The target is an acylphosphatase from Coriobacteriales, a small enzyme of the kind that hydrolyzes acyl phosphates. The binder is a 91-residue minibinder.

Target sequence: MRRIRLSFTGEVQGVGFRWTARIVAERVGCSGWVRNECDGSVSMELQGTNEQISAWFGGFAGVYAHRPLDYRIARKEDVEPVRGERGFAVRF

Starting binder: MKMKEKFSQLDFMVKKSKREDDYIDIAEVAANIIRRFGGNGAIKVVEFIVKKFKDKKVRDKILLFIIEAYKKSGKKEALDLAIKKFKELEQ

Here is the predicted structure of the unmutated complex.
């Protein structure tokens, strides 16, 4: 089990980013959360096996294969896993 | 991106949405259509919401979320038009 903290920048708010992140996370079996930040970025914590986390990135990119989203990963760091966490939440 | 394409995305979200929290994200996309296309966008957003959500309580809640999402950066005229159109379609 592994957990990563992410910050996304670019055109990431108001475009269905959080919704897409949740749908993909549920499909691949990751837990965690995603949130819009006041500075225009999107922050996320994503938890799963290495395979599940890799599948999340692939699935997320796949949603935008024919209509690319302008985003960058500004931060990525390992954080302590949350024991027994279930589901993926959009936070407000 | 054309207005038609933005409504296709919104429709996909509505079809896949099972939770009240999804309505906040739907509202943010809808508010962005209004920002991008002004009053024409406002009218089309309202027509979409009324067509896709038959429960009045759900429609009212989504409209409130759209108003909240829009007030941060939008012009009052487009919002007023959306509210007026919504009242017309509910009668």
């Amino acid at each position: 089990m592994r957990r990563i903290r992410l910050s996304f920048t670019g055109e990431v708010q108001g475009v269905g980013f959080r919704w897409t992140a949740r749908i993909v996370a549920e499909r691949v079996g990751c837990s965690g959360w995603v949130r819009n930040e006041c500075d225009g970025s999107v922050s996320m914590e994503l938890q799963g096996t290495n395979e599940q986390i890799s599948a999340w990135f692939g699935g997320f990119a796949g949603v935008y294969a024919h209509r690319p989203l302008d985003y960058r990963i500004a931060r990525k760091e390992d954080v302590e896993p949350v024991r027994g966490e279930r589901g993926f939440a959009v936070r407000f | 991106m054309k207005m038609k394409e933005k409504f296709s995305q919104l429709d996909f979200m509505v079809k896949k949405s099972k939770r009240e929290d999804d309505y906040i994200d739907i509202a943010e996309v809808a508010a962005n259509i209004i920002r991008r296309f002004g009053g024409n966008g406002a009218i089309k957003v309202v027509e979409f919401i009324v067509k896709k959500f038959k429960d009045k309580k759900v429609r009212d809640k989504i409209l409130l979320f759209i108003i909240e999402a829009y007030k941060k950066s939008g012009k009052k005229e487009a919002l007023d038009l959306a509210i007026k159109k919504f009242k017309e379609l509910e009668q």

The site on the target includes a loop containing G14, V15 and G16, and a helix carrying R18, W19, R22 and E26. V63, Y64, R67, N36 and F92 also contribute. All the complexes here are modeled, so every binding outcome is a prediction rather than a measurement. Each design is compared with the parent sequence, the best one so far.

What does D22N do to the starting binder? Its D22, in the second helix, rests against target W19 and forms a salt bridge with target R22. Predicted binding is reduced, and the model finds no reliable way to dock the binder. Asparagine has nearly the shape of aspartate but no charge, so the lost salt bridge is the likely cause.

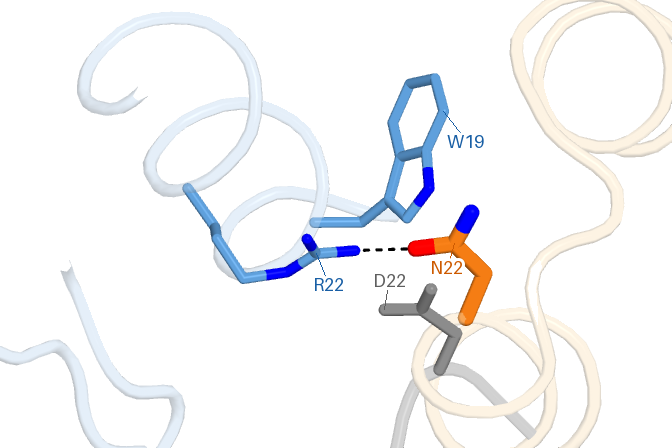
D22N near target W19 and R22, with the old side chain in gray, the new one in orange and target residues in blue. The close-ups each come from a single predicted structure, whose polar contacts are dashed; the description keeps to bonds found in a majority of the models.

How about R19A? The binder's R19, in the loop between the first two helices, lies against target R22 despite their like charges and pairs with target E26. Computed binding goes down, again with an uncertain binding arrangement. The arginine's reach and ion pair probably outweigh any repulsion.

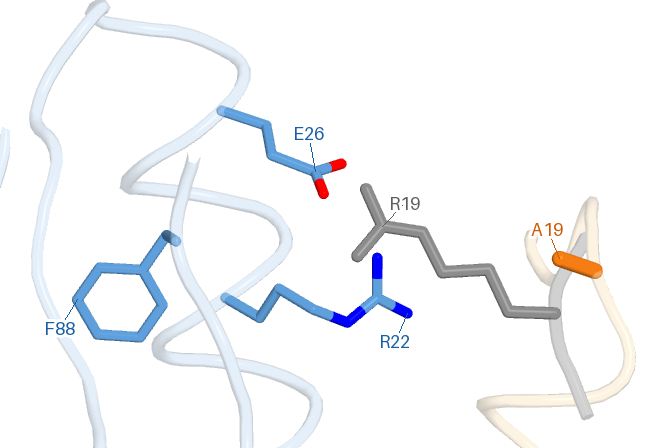
R19A with target R22, E26 and F88.

What happens with E5S+Q9L in the first helix? Binder E5 has no lasting contact with the target, while Q9 hydrogen bonds to the backbone of target V15. The pair is predicted to strengthen binding greatly and becomes the parent sequence. L9 nestles against target V15, Y64 and R67, and S5 meets R67 too. Binder M1 also gains contact with V15 and Y64, and binder S8 hydrogen bonds to R67. Nonpolar packing may be worth more here than the old hydrogen bond, though neither mutation is tested alone.

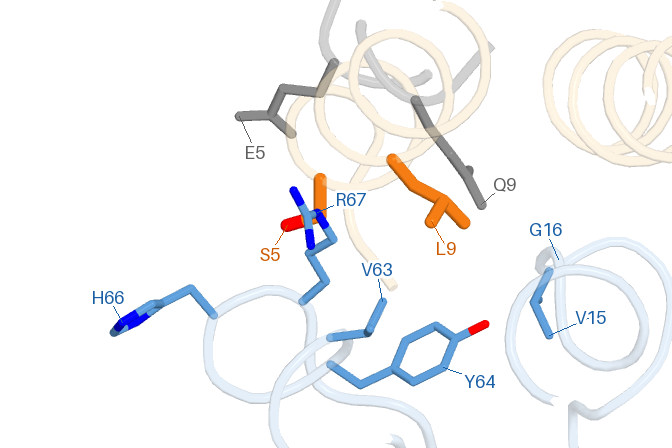
E5S+Q9L with target V15, Y64, R67 and their neighbors.

Where does S8N+R19K land? Binder S8 makes that hydrogen bond to target R67, and binder R19 leans on target R22. This design ranks far lower in predicted binding. N8 only grazes R67, and K19 makes no consistent contact. Binder N32 gains a hydrogen bond to the backbone of target G14, but binder M1 and L9 leave target V15, and S5 leaves R67. Either mutation could be responsible for the loosened first helix.

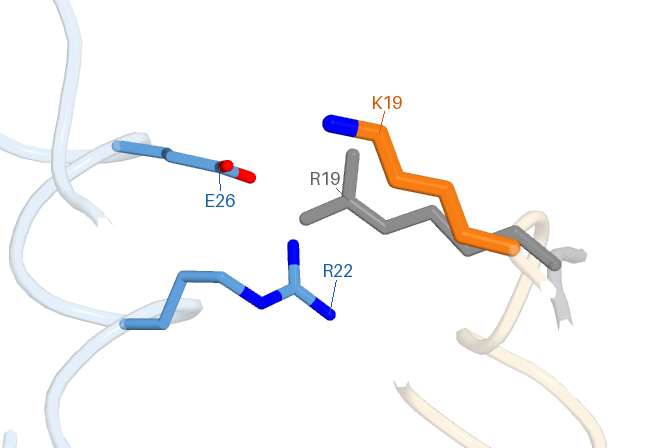
R19K with target R22 and E26.

And F12W+R19K? Binder F12, in the first helix, sits against target W19 and V63, while binder R19 lies along target R22. Computed binding drops sharply. W12 keeps both partners and adds target I23, but K19 again holds nothing, and binder S17 loses its hydrogen bond to W19. The larger ring may crowd its neighbors, or lysine may be a poor substitute for arginine's flat tip.

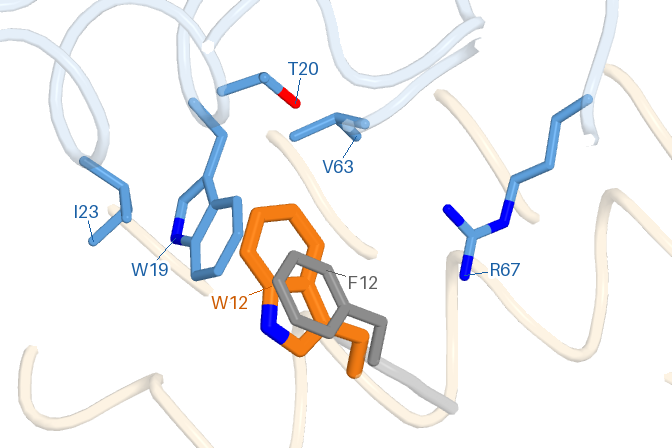
F12W among target W19, I23, V63 and R67.

What does S8W do alone? It replaces the binder serine that hydrogen bonds to target R67. The design comes out far behind in the prediction. W8 just brushes target V63, while binder M1 loses target Y64 and L9 loses R67. A bulky ring seems to give up the hydrogen bond and disturb nearby packing for little return.

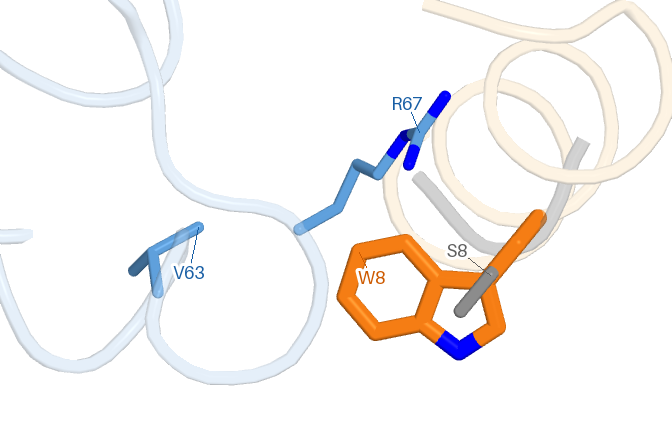
S8W with target V63 and R67.

How does V29F fare? Binder V29, in the second helix, rests on target V15. The mutation is predicted to weaken binding. F29 touches target G14 as well as V15, and the bond from binder N32 to G14 appears. However, binder M1 and L9 lose V15, and F12 loses target V63, suggesting that the ring displaces the first helix.

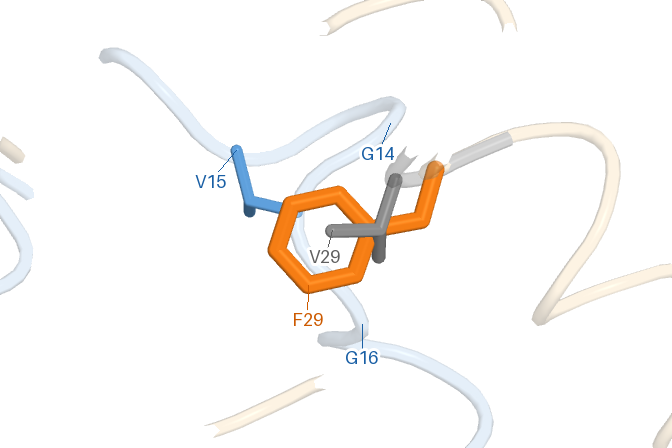
V29F beside target G14, V15 and G16.

What comes of S8Y+F12Y? Binder S8 bonds to target R67, and F12 contacts target W19 and V63. Predicted binding is reduced. Y12 keeps the same partners, but Y8 settles against target H66 instead of R67, and binder M1 and L9 both lose contacts. The resemblance to S8W points toward position 8, although the added hydroxyl at 12 could also contribute.

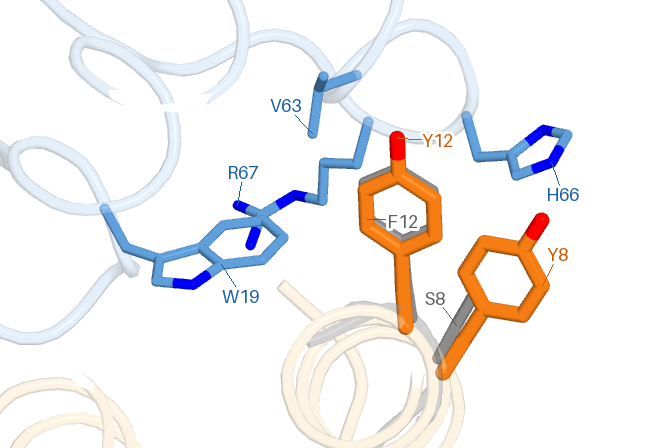
S8Y+F12Y with target W19, V63, H66 and R67.

What is the effect of K16N+D21E? Binder K16 ends the first helix against target W19, and D21 begins the second against target F92. Computed binding is essentially unchanged, so the parent sequence stays. N16 still touches W19, whereas E21 has no stable partner. Neither the lysine's charge nor this contact with F92 looks essential, unless the two effects cancel.

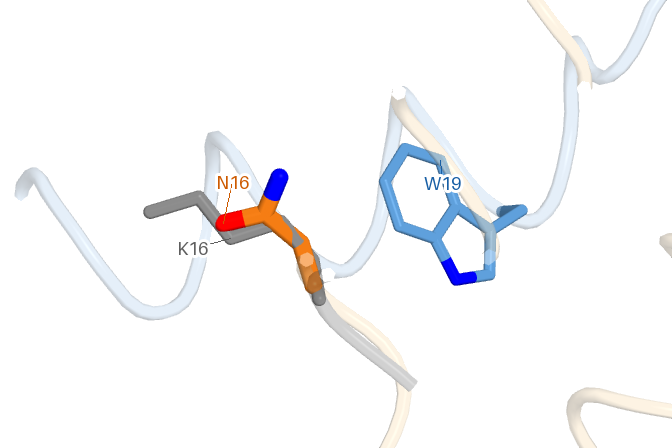
K16N beside target W19.

What about K6Y? Binder K6, in the first helix, only skims target V15. Predicted binding is improved, and this design becomes the parent sequence. Y6 itself makes only faint contact with target G14 and V15. Binder N32 gains its hydrogen bond to G14, and binder M1 leaves target Y64. That same bond appears in designs that rank lower, so the contacts do not really explain the gain.

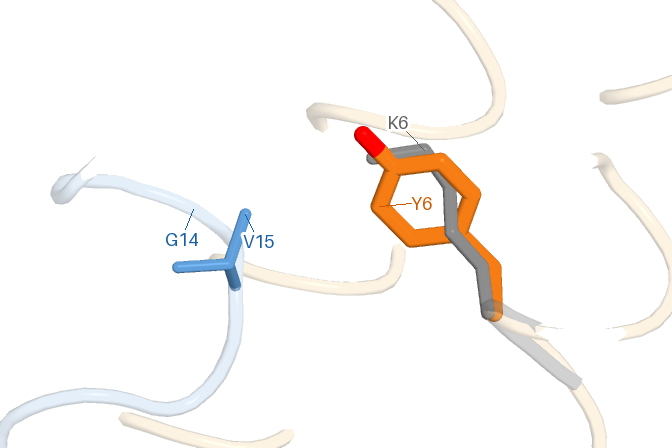
K6Y near target G14 and V15.

Does S5D change anything? Binder S5 lies against target R67. The design comes out about level in the prediction and is not kept. D5 also touches R67, but no salt bridge appears. Placing an acid beside an arginine does not guarantee a useful ion pair.

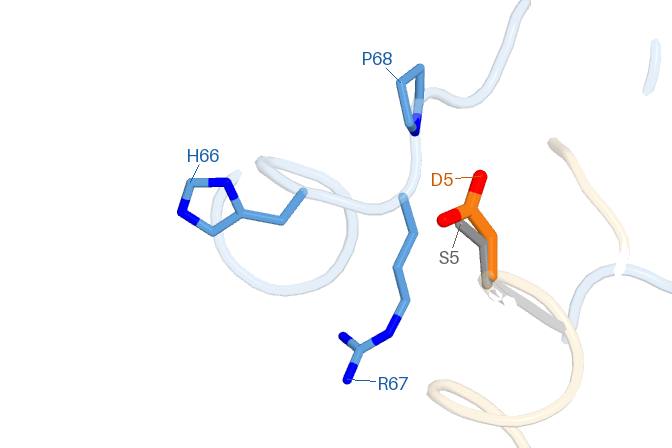
S5D with target H66, R67 and P68.

What does D22A do? Binder D22 still contacts target W19 and pairs with target R22. Computed binding falls steeply. A22 hardly reaches W19, and its binder neighbors let go too: M13 of target G16, S17 of W19, and R19 of R22. Together with D22N, this suggests that the carboxylate anchors this whole part of the interface.

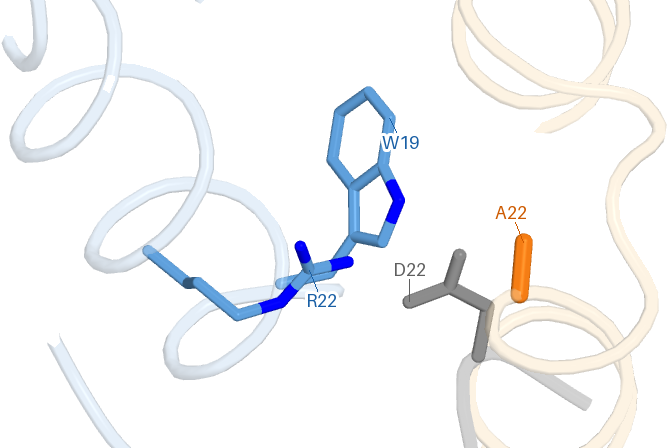
D22A with target W19 and R22.

How does F12H+I24L turn out? Binder F12 touches target W19 and V63, and I24, in the second helix, touches target F92. The pair ranks lower in predicted binding. H12 keeps only W19, L24 keeps F92, and binder D25 gains contact with F92. Polar histidine may suit this greasy spot poorly, but its effect cannot be separated from that of I24L.

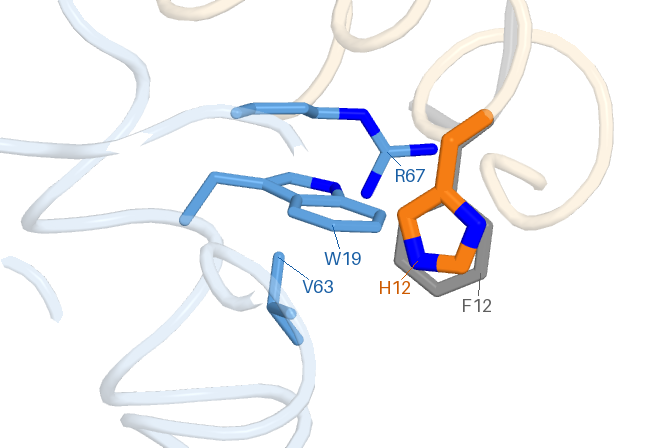
F12H with target W19, V63 and R67.

And D21T+N32V, both in the second helix? Binder D21 contacts target F92, while N32 sits against target G14 and hydrogen bonds to its backbone. Predicted binding is greatly reduced. Both new residues keep touching their partners, but valine cannot make the hydrogen bond. That is a plausible cause, as is putting two beta-branched residues into a helix.

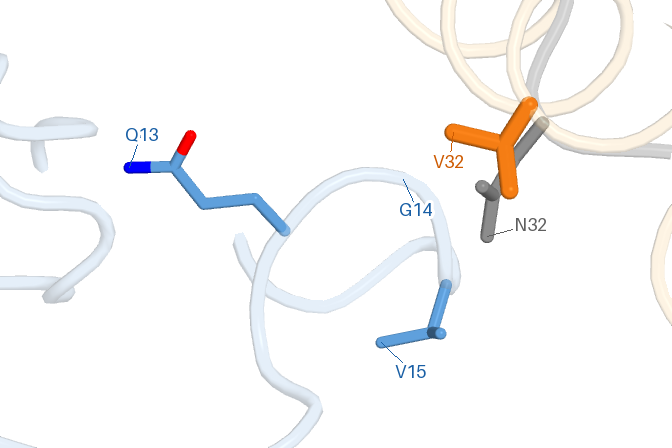
N32V beside target Q13, G14 and V15.

What happens with V29S? Binder V29 supplies a nonpolar contact to target V15. The mutation is predicted to weaken binding substantially. S29 trades that contact for a hydrogen bond to the backbone of target G16. Binder F12 picks up target R67, but binder S5, D21 and E28 lose their contacts with target R67, F92 and N36, respectively. The valine's snug fit probably helps position both helices.

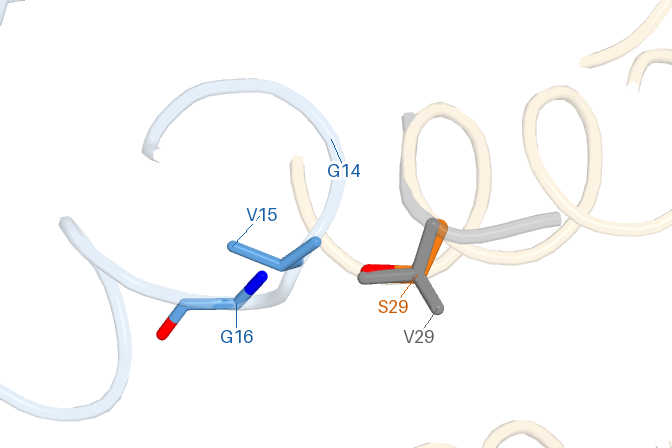
V29S beside target G14, V15 and G16.

Where does F12L+A30M come out? Binder F12 lies on target W19 and V63, while A30, in the second helix, has no regular target contact. The design comes out ahead in the prediction and becomes the parent sequence. L12 touches only W19, M30 stays off the target, and binder L9 loses target Y64. With nothing added at the interface, the contacts leave the gain unexplained. Leucine may fit more easily, or methionine may improve the binder's own packing.

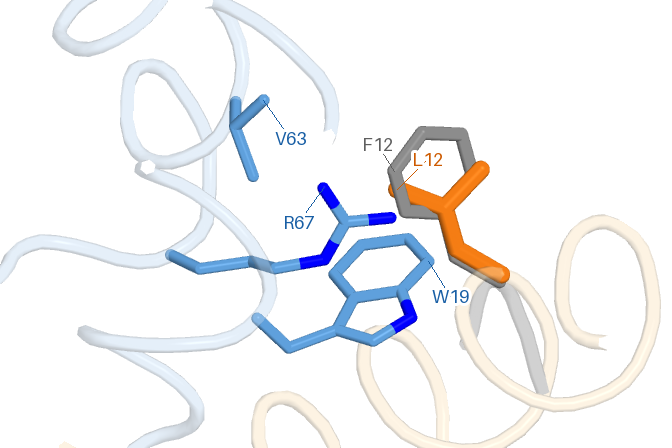
F12L with target W19, V63 and R67.

What does M1W do at the binder's tip? M1 touches target V15 and R67. Computed binding stays about the same, and the parent sequence stands. W1 keeps both contacts, adds target Y64 and hydrogen bonds to the backbone of target P68, while binder S5 loses R67. Extra contacts at a probably flexible chain end may be worth little.

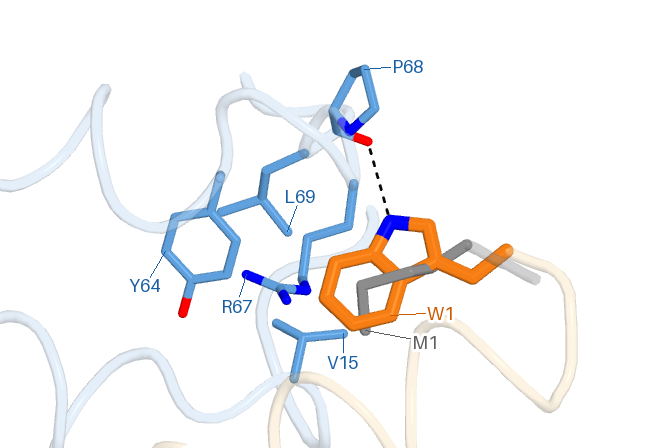
M1W with target V15, Y64, R67 and P68.

How does R19M+V29L compare? Binder R19 lies against target R22 and pairs with target E26, and binder V29 rests on target V15. Computed binding goes down. M19 has no persistent contact, while L29 keeps V15 and binder L9 shifts from V15 to target Y64. The missing salt bridge and crowding around V15 are both plausible causes.

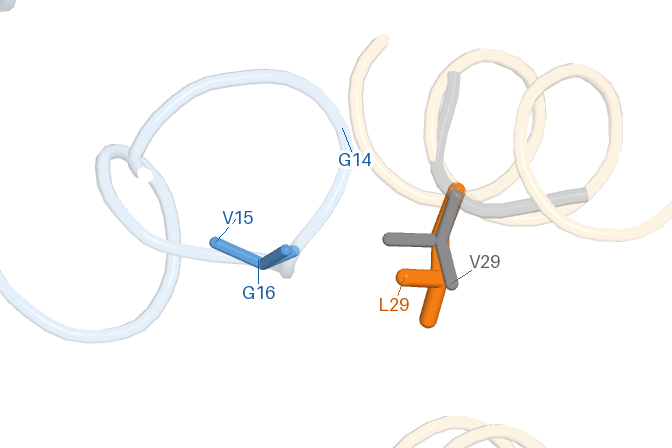
V29L beside target G14, V15 and G16.

The best design carries E5S+K6Y+Q9L+F12L+A30M. Its predicted binding is far stronger than that of the starting binder, and its interface is modeled with confidence.

Final binder: MKMKSYFSLLDLMVKKSKREDDYIDIAEVMANIIRRFGGNGAIKVVEFIVKKFKDKKVRDKILLFIIEAYKKSGKKEALDLAIKKFKELEQ

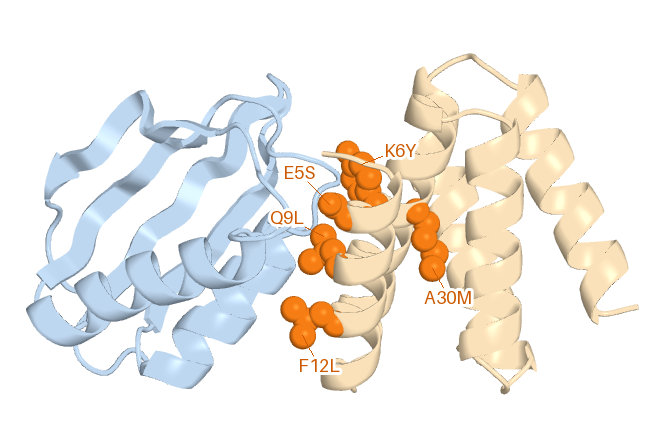
The final complex, with the target in pale blue, the binder in pale orange and side chains that differ from the start as orange spheres.

The predictions favor a binder with moderately sized nonpolar side chains around target V15 and W19: leucine at 9, valine at 29 and leucine at 12, although both leucines arrive with a second mutation. They also favor aspartate at 22 facing target R22, arginine at 19 reaching target E26, and a small serine at 8 bonding to target R67. Tyrosine at 6 helps for unclear reasons, and asparagine at 32, which bonds to the backbone of target G14, looks worth keeping. Binder D25 and E28 form salt bridges with target R18 in the final model, but neither is tested.

Binder positions 1, 5 and 16 appear more tolerant. The changes to avoid, according to the predictions, are removing the charge at 22, replacing the arginine at 19, putting a large ring at 8 or 29, and swapping the valine at 29 for a small polar residue.